# Designing a nanobody against a Bacteroidota HTH domain-containing protein

The target is an HTH domain-containing protein from Bacteroidota.

Target sequence: MTFLEQLHLWQRMSGLIKRKATGPPEEFAKRLGLKRTALFRHLETLRSMGADIRYCRERQSYFFETDFEFRI

Starting nanobody: QVQLVESGGGLVQPGGSLRLSCAASGFTFSTYNMGWFRQDPGKEREFVAALFAPGGYTAYADSVKGRFTISRDNAKNTLYLQMNNPKPEDTAVYYCARDTGPGIVSFDLDGLYWGQGTQVTVSS

Predicted structure:
């Protein structure tokens, strides 16, 4: 995966997380075309960029606990 | 006021090494994402490397990955670019950049704060 492809992936992930529209991990991975392990790796990458990403079981979605913006 | 001052540029032989420095002031250095960009005359600035706060994640353009290393020293408010095994195509003016603000990850060039640049020339 090229750097530009990674940027677009991270932007798409951030948008879904911001809207609380990811679904549970398997659905989120499938929507992104990722294996589950790759999804978790990219979530950790966003966290290392300063995103506080948590999961809500009631909403079945990841969400940002504090404001986070990803812009291209 | 935000200031970014690059230094350490110059002439380097292919296969050698050079370390660029960026002295930063006017903001809380450790909380901002920082990066290096480069530019040939008449062309757009291109991404080289980024270092993200607070997790310290680093990203590199494909063309420099494995050869260049970005790092920072928070005690000195200084960002570095270690350039190993430089090639003639790495010849450019190198710019230090600071991101828009804490909690923002931006690759939009219009939102970045820039230094004045330092010339790197790799002899052919």
């Amino acid at each position: 995966m090229t750097f530009l492809e990674q940027l677009h992936l991270w932007q798409r992930m951030s948008g879904l997380i911001k809207r609380k529209a990811t679904g549970p991990p398997e659905e989120f991975a499938k929507r992104l075309g990722l294996k589950r392990t790759a999804l978790f790796r990219h979530l950790e990458t966003l966290r290392s960029m300063g995103a506080d990403i948590r999961y809500c079981r009631e909403r079945q979605s990841y969400f940002f606990e504090t404001d986070f913006e990803f812009r291209i | 006021q935000v200031q970014l001052v690059e230094s350490g540029g110059g002439l380097v032989q292919p296969g050698g090494s050079l370390r660029l420095s960026c002295a930063a002031s006017g903001f809380t250095f450790s909380t901002y994402n920082m990066g290096w960009f480069r530019q040939d005359p008449g062309k757009e600035r291109e991404f080289v490397a980024a270092l993200f706060a607070p997790g310290g994640y680093t990203a590199y353009a494909d063309s420099v990955k494995g050869r260049f290393t970005i790092s920072r020293d928070n005690a000195k408010n200084t960002l570095y670019l270690q350039m190993n095994n430089p090639k003639p195509e790495d010849t450019a003016v190198y710019y230090c950049a600071r991101d828009t603000g804490p909690g923002i990850v931006s690759f939009d060039l219009d939102g970045l704060y820039w230094g004045q640049g330092t010339q790197v020339t790799v002899s052919s």

Every structure and binding outcome here is predicted from a modeled interface, not measured.

## The CDR loops and the target's M49 and R71

Round 1 makes F52Y + G103L + I104D in the binder (numbered sequentially along the chain). Per the model, binding moves downward relative to the starting design, which remains the current lead. Before the swaps, F52 in CDR2 rests on target M49, while in CDR3 G103 forms a backbone hydrogen bond with target E69 and I104 lies against target R71. The variant cannot be placed reliably. Added polarity at 52 and 104 or added bulk at 103 could be responsible.

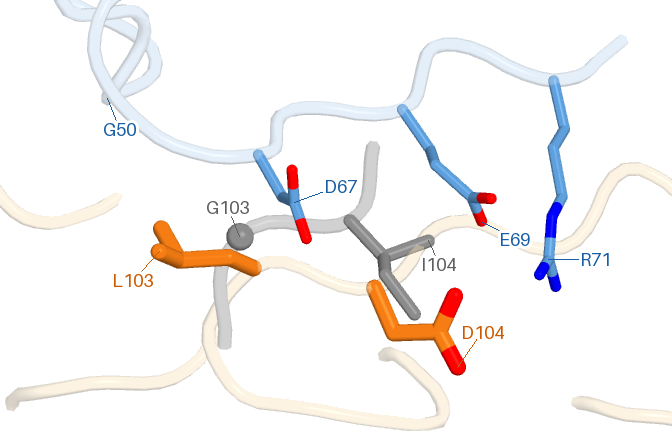
G103L + I104D laid onto the earlier pose near target G50, D67, E69 and R71, with old side chains gray, new ones orange and target residues blue. The close-ups each come from a single predicted structure, whose polar contacts are dashed; the discussion ignores those that don't recur across predictions.

In round 2, with A53L + Y57F + F107L, the binder is expected to bind about as tightly, and the lead is unchanged. In CDR2, L53 only grazes the target, as alanine does, and F57 keeps target W10, T45 and M49 but loses S48. In CDR3, L107 keeps target L7 and the backbone bond to R71 but gives up F3 and F70. These hydrophobic replacements seem tolerated together, though a gain could be masking a loss.

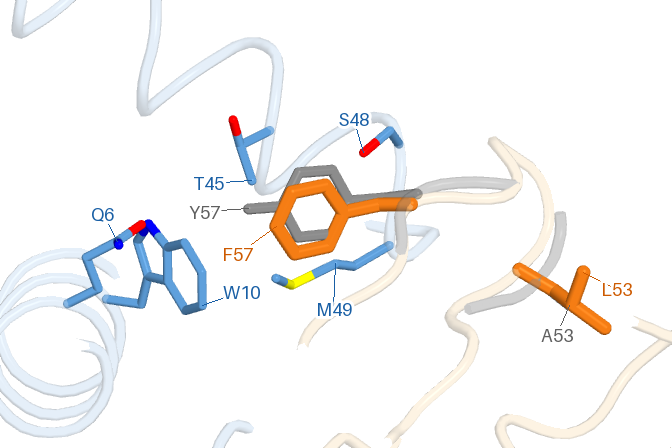
Y57F + A53L with target Q6, W10, T45, S48 and M49.

Round 3's N33I yields a binder predicted to grip less firmly than the current lead, so it is dropped. N33, in CDR1, has no steady contact with the target, and the variant has no dependable pose. The contacts do not explain this loss.

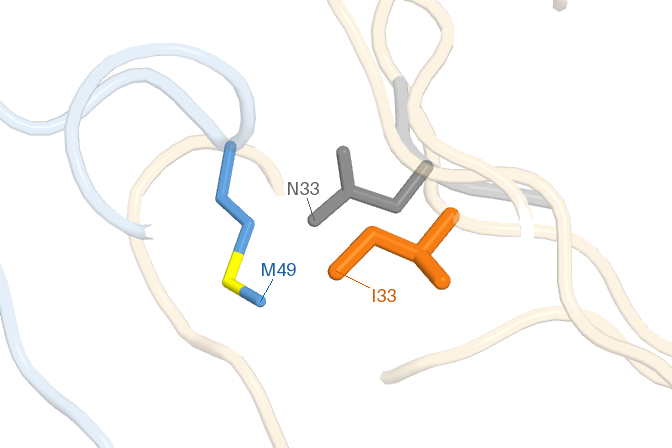
N33I near target M49.

Round 4 tries S106E, and modeled binding falls. S106 in CDR3 lies against target R71, so a glutamate might look like a natural salt-bridge partner. Yet the model finds no convincing placement for the variant, and serine stays. An opposite charge nearby does not guarantee a useful pair.

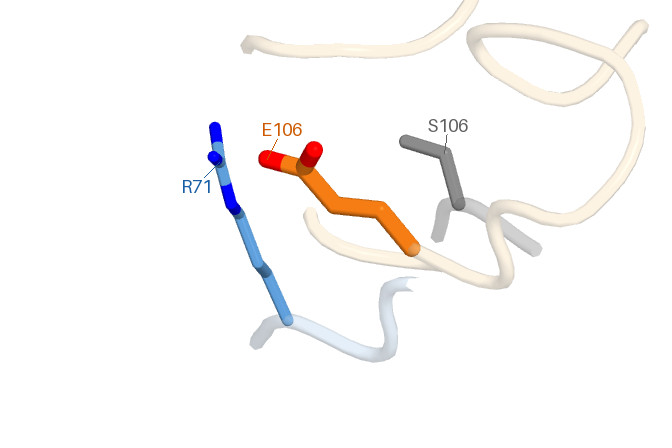
S106E beside target R71.

With G103T + D108N + G111E in round 5, the binder is expected to bind more tightly, and it becomes the current lead. All three swaps lie in CDR3. T103 preserves the backbone bond to target E69, and N108 brushes target R71 and I72 just as aspartate does. The visible change is at 111, where a glycine with no steady contact gives way to a glutamate that forms a salt bridge with target R71. That bridge is a plausible source of the gain, though the swap is not tested alone.

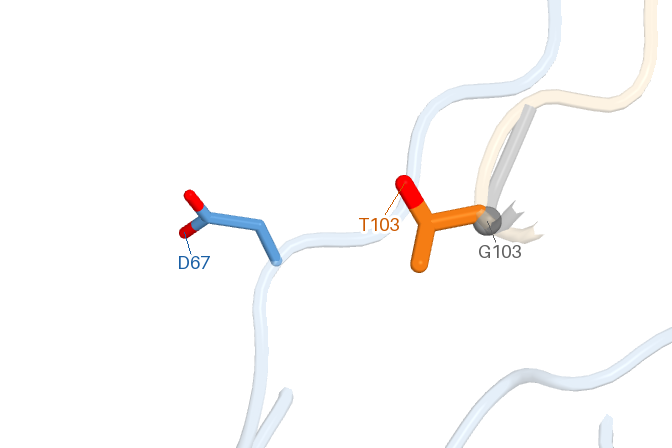
G103T near target D67.

Round 6's N33R + A59S + S106E yields a binder predicted to grip far less firmly, and it is discarded. In the lead, N33 grazes target M49, A59 in CDR2 sits against target F3, and S106 meets target R71. The variant has no reliable pose. S106E is already unfavorable alone, and a bulky charge at 33 or a hydroxyl beside the F3 ring may add to the cost.

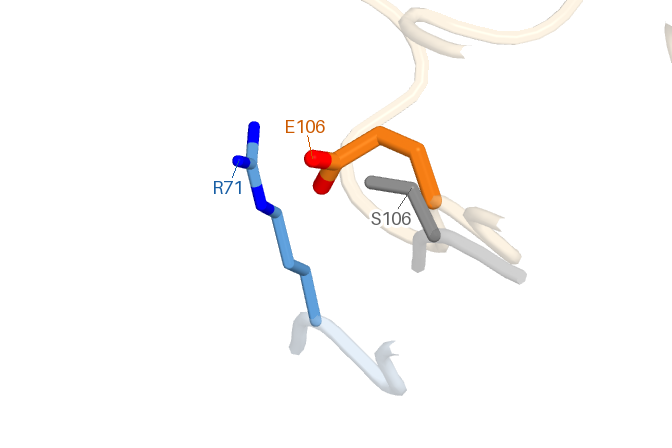
S106E and the neighboring target residue R71.

## CDR2 and the target's S48 to G50 stretch

Round 7 makes A53R + P54A. Per the model, binding moves sharply upward, and both swaps are carried forward. Previously, A53 has no steady contact and P54 lies on target M49 and G50. Now R53 covers those residues, A54 rests on target S48, and both form backbone hydrogen bonds with S48. Elsewhere, binder N33 gains packing and a hydrogen bond to the backbone of target M49, and F52 reaches target W10. G55 loses its bond to target S48, and Y57 leaves target M49.

The loop appears to reseat itself. Proline restricts the backbone and lacks an amide hydrogen, so its removal may permit the new bonding, but the credit belongs to the pair.

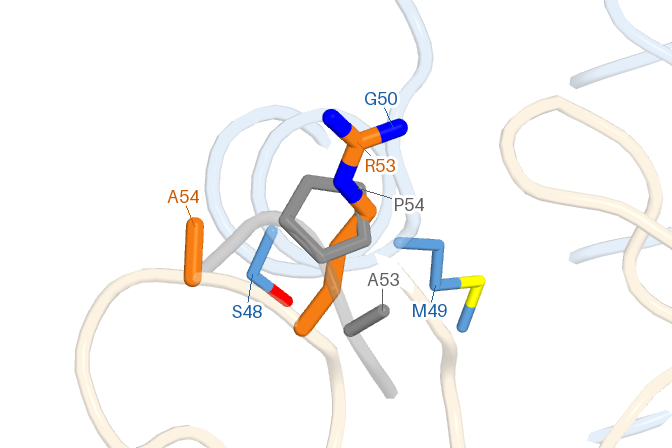
A53R + P54A with target S48, M49 and G50.

With N33R + F52V + T100V in round 8, the binder is expected to bind far less tightly, so the lead stands. In that lead, F52 spans target W10, T45, S48 and M49, N33 bonds to the M49 backbone, and T100 in CDR3 only skims target R71. The variant cannot be positioned with confidence. Valine is probably too short to replace the ring, and arginine may not fit where asparagine does.

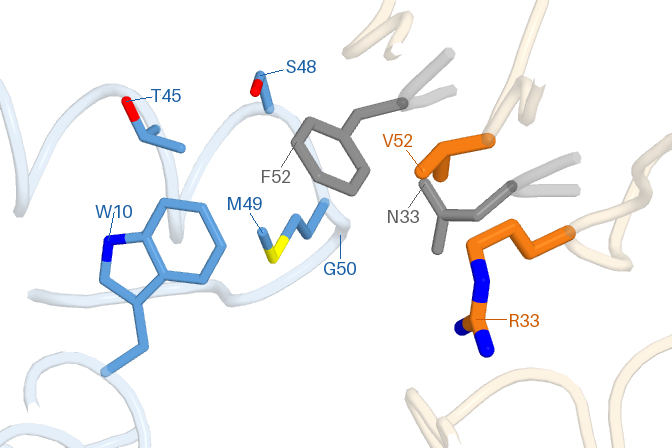
F52V + N33R with target W10, T45, S48, M49 and G50.

## CDR3 and the target's F68 to R71 stretch

Round 9's F107N yields a binder predicted to grip far less firmly, and it is not kept. F107 nestles among target F3, L7 and F70 while its backbone bonds to target R71. With asparagine, no trustworthy pose emerges. This single swap ties the loss to position 107, most likely because a small polar amide is a poor match for a hydrophobic patch.

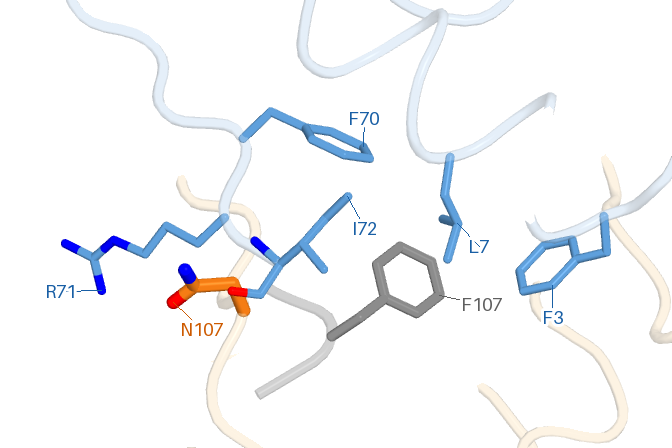
F107N laid onto the earlier pose, with target F3, L7, F70, R71 and I72.

Round 10 tries T100P. Modeled binding rises, and the variant becomes the current lead. Proline, like threonine, makes only glancing contact with target R71, though over in CDR2, A59 gains contact with target W10. Proline may stiffen CDR3 in a useful shape, but the local contacts do not explain the improvement.

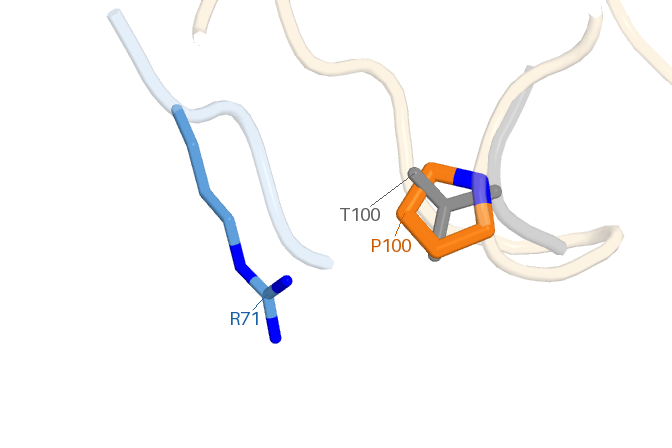
T100P near target R71.

With A59V + P102R + V105E in round 11, the binder is expected to bind far less tightly, and the swaps are dropped. It also adopts a different pose. Position 59 moves from target F3 and W10 to H8, and position 102 from the edge of target M49 to the edge of M1 and T2. V105 lies against target M49, F68 and F70 and bonds to the backbones of E69 and R71, whereas E105 has no steady contact. A charge in that hydrophobic site is a likely cause of the displacement.

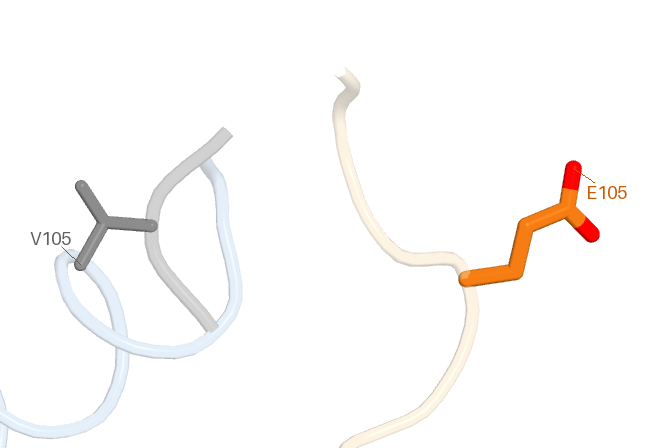
V105E, with the old binder laid onto the new pose and no target residue close enough to draw.

Round 12's F107R yields a binder predicted to grip far less firmly, so phenylalanine stays. Arginine retains target L7 and the backbone bond to R71 but loses F3 and F70, and binder A59 slips off target W10. The backbone bond is evidently not enough, and a charged tip probably suits this nonpolar patch poorly.

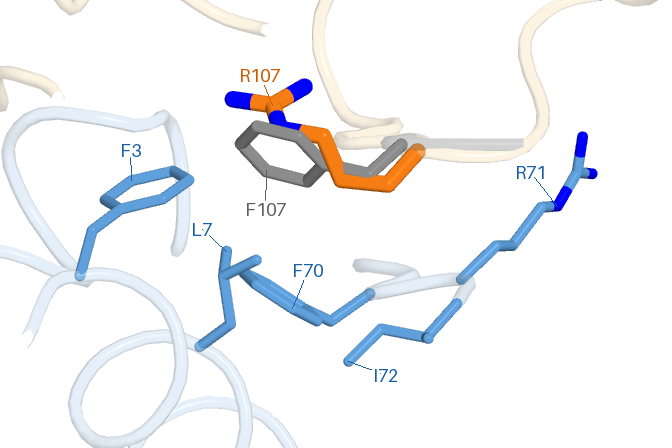
F107R with target F3, L7, F70, R71 and I72.

## CDR2 against the target's helices

Round 13 makes F52G + Y57F + E111R. Per the model, binding moves steeply downward, and the lead is unchanged. G52 keeps only a light touch on target S48, while F57 shifts from target E44, T45 and S48 to W10, T45 and M49. Binder R53 and A54 lose their backbone bonds to target S48, and R53 leaves M49. R111 finds a salt bridge with target E69, but now puts a like charge beside target R71. Both the missing ring and the repulsion could contribute.

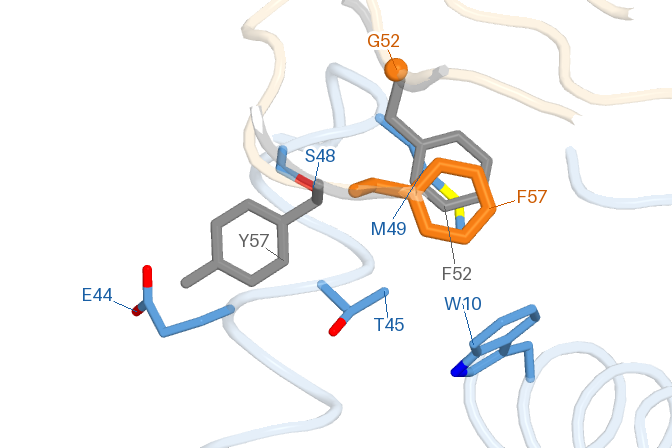
F52G + Y57F with target W10, E44, T45, S48 and M49.

With Y57G in round 14, the binder is expected to bind about as tightly, and the lead keeps its tyrosine. Y57 lies across target E44, T45 and S48, whereas glycine merely brushes S48. Removing the whole side chain changes little, which suggests that these contacts bring little net benefit. A residue can touch the target without carrying the interface.

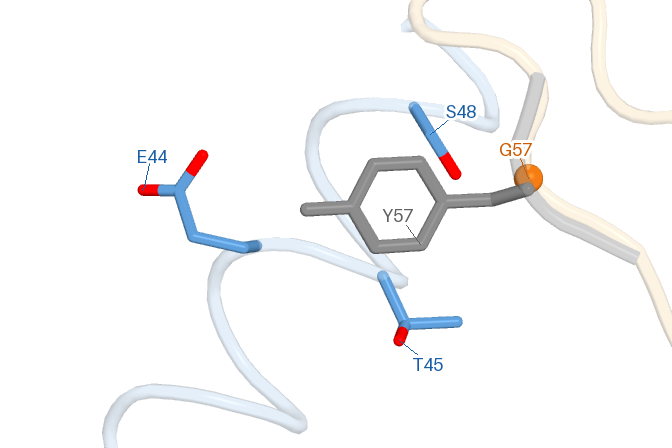
Y57G with target E44, T45 and S48.

## The hydrophobic surface around target F70 and M49

Round 15's N33H + S106L + F107H yields a binder predicted to grip far less firmly, and it is set aside. The swaps alter the residues that meet target M49, R71 and the F3, L7 and F70 patch, respectively, and no dependable pose remains. Histidine is aromatic but more polar than phenylalanine, so a penalty at 107 would fit the asparagine and arginine results. The other swaps may share the blame.

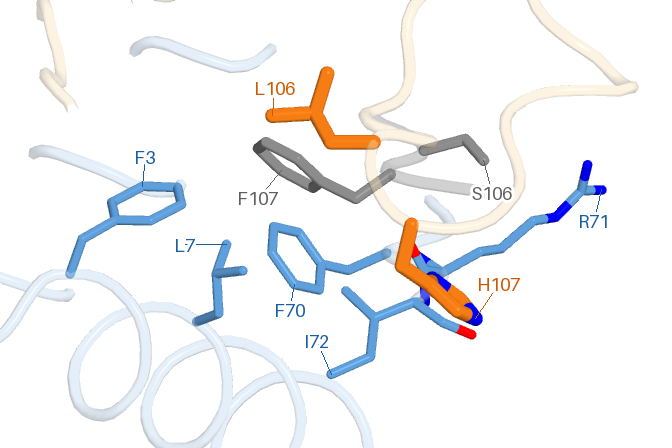
S106L + F107H laid onto the earlier pose, with target F3, L7, F70, R71 and I72.

Round 16 tries V105D. Modeled binding drops sharply, and valine stays. V105 combines nonpolar contact with target M49, F68 and F70 with backbone bonds to E69 and R71, while the aspartate variant cannot be placed reliably. Stripping water from a carboxylate to bury it here is probably costly, which also fits the result with glutamate in round 11.

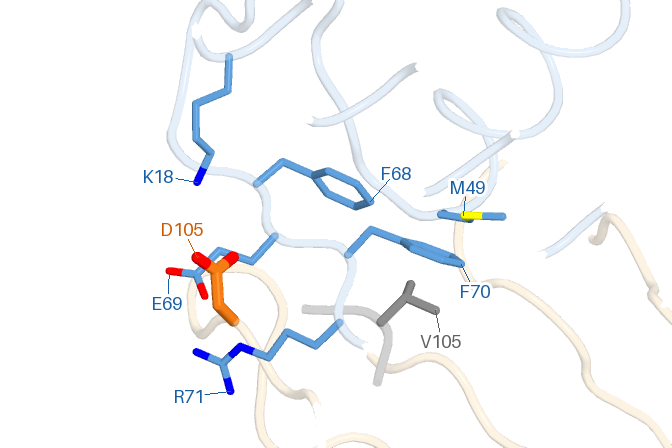
V105D laid onto the earlier pose, with target K18, M49, F68, E69, F70 and R71.

With F52L + F107L in round 17, the binder is expected to bind far less tightly, and neither swap is kept. L52 holds target S48 and M49 but loses W10 and T45. L107 holds target L7 and the R71 backbone bond but loses F3 and F70. Binder R53 also loses its bond to target S48, Y57 leaves target E44, and A59 leaves target W10. Because F107L is tolerated in round 2, suspicion falls on F52L or on shrinking both rings at once, although that earlier round uses a different lead and different partner swaps.

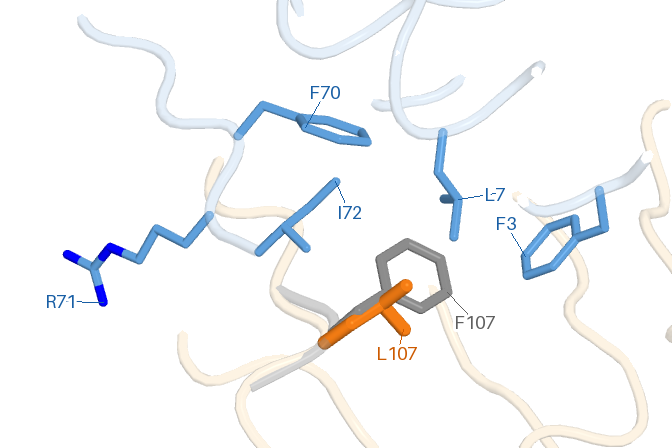
F107L with target F3, L7, F70, R71 and I72.

## The whole interface

The best design is the lead from round 10, carrying A53R + P54A + T100P + G103T + D108N + G111E. It is predicted to bind far more tightly than the starting nanobody, and its interface is modeled with confidence.

Final sequence: QVQLVESGGGLVQPGGSLRLSCAASGFTFSTYNMGWFRQDPGKEREFVAALFRAGGYTAYADSVKGRFTISRDNAKNTLYLQMNNPKPEDTAVYYCARDPGPTIVSFNLDELYWGQGTQVTVSS

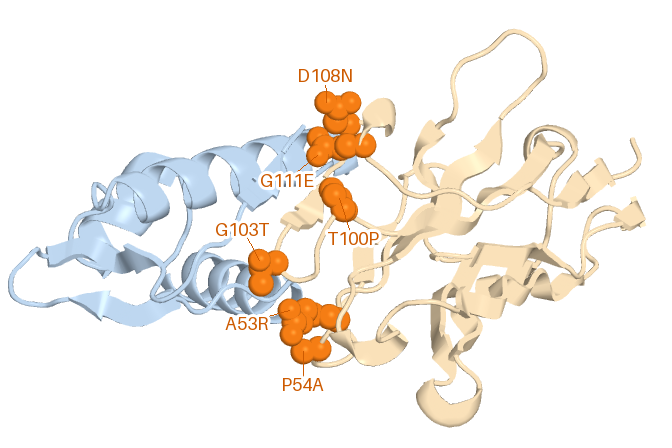
The whole final complex, with the target pale blue, the binder pale orange and the side chains that differ from the start as orange spheres.

The predictions favor a binder whose CDR3 backbone, at 103, 105 and 107, pairs with the target strand at E69 and R71 while hydrophobic side chains cover the surface alongside. Valine suits 105, against target M49, F68 and F70. Phenylalanine suits 107, against target F3, L7 and F70, with leucine tolerated in one combination. Proline is favored at 100, as is the set of T103, N108 and E111, in which the glutamate pairs with target R71.

In CDR2, they favor phenylalanine at 52, spanning target W10, T45, S48 and M49, and R53 with A54, bonded to the backbone of target S48. Position 57 is forgiving. In CDR1, asparagine is the safest choice at 33, since every variant that replaces it fares worse.

The predictions argue against acidic residues at 105 or 106 and polar or charged ones at 107. On the evidence of combined swaps only, they also disfavor a smaller side chain at 52 and a positive charge at 111.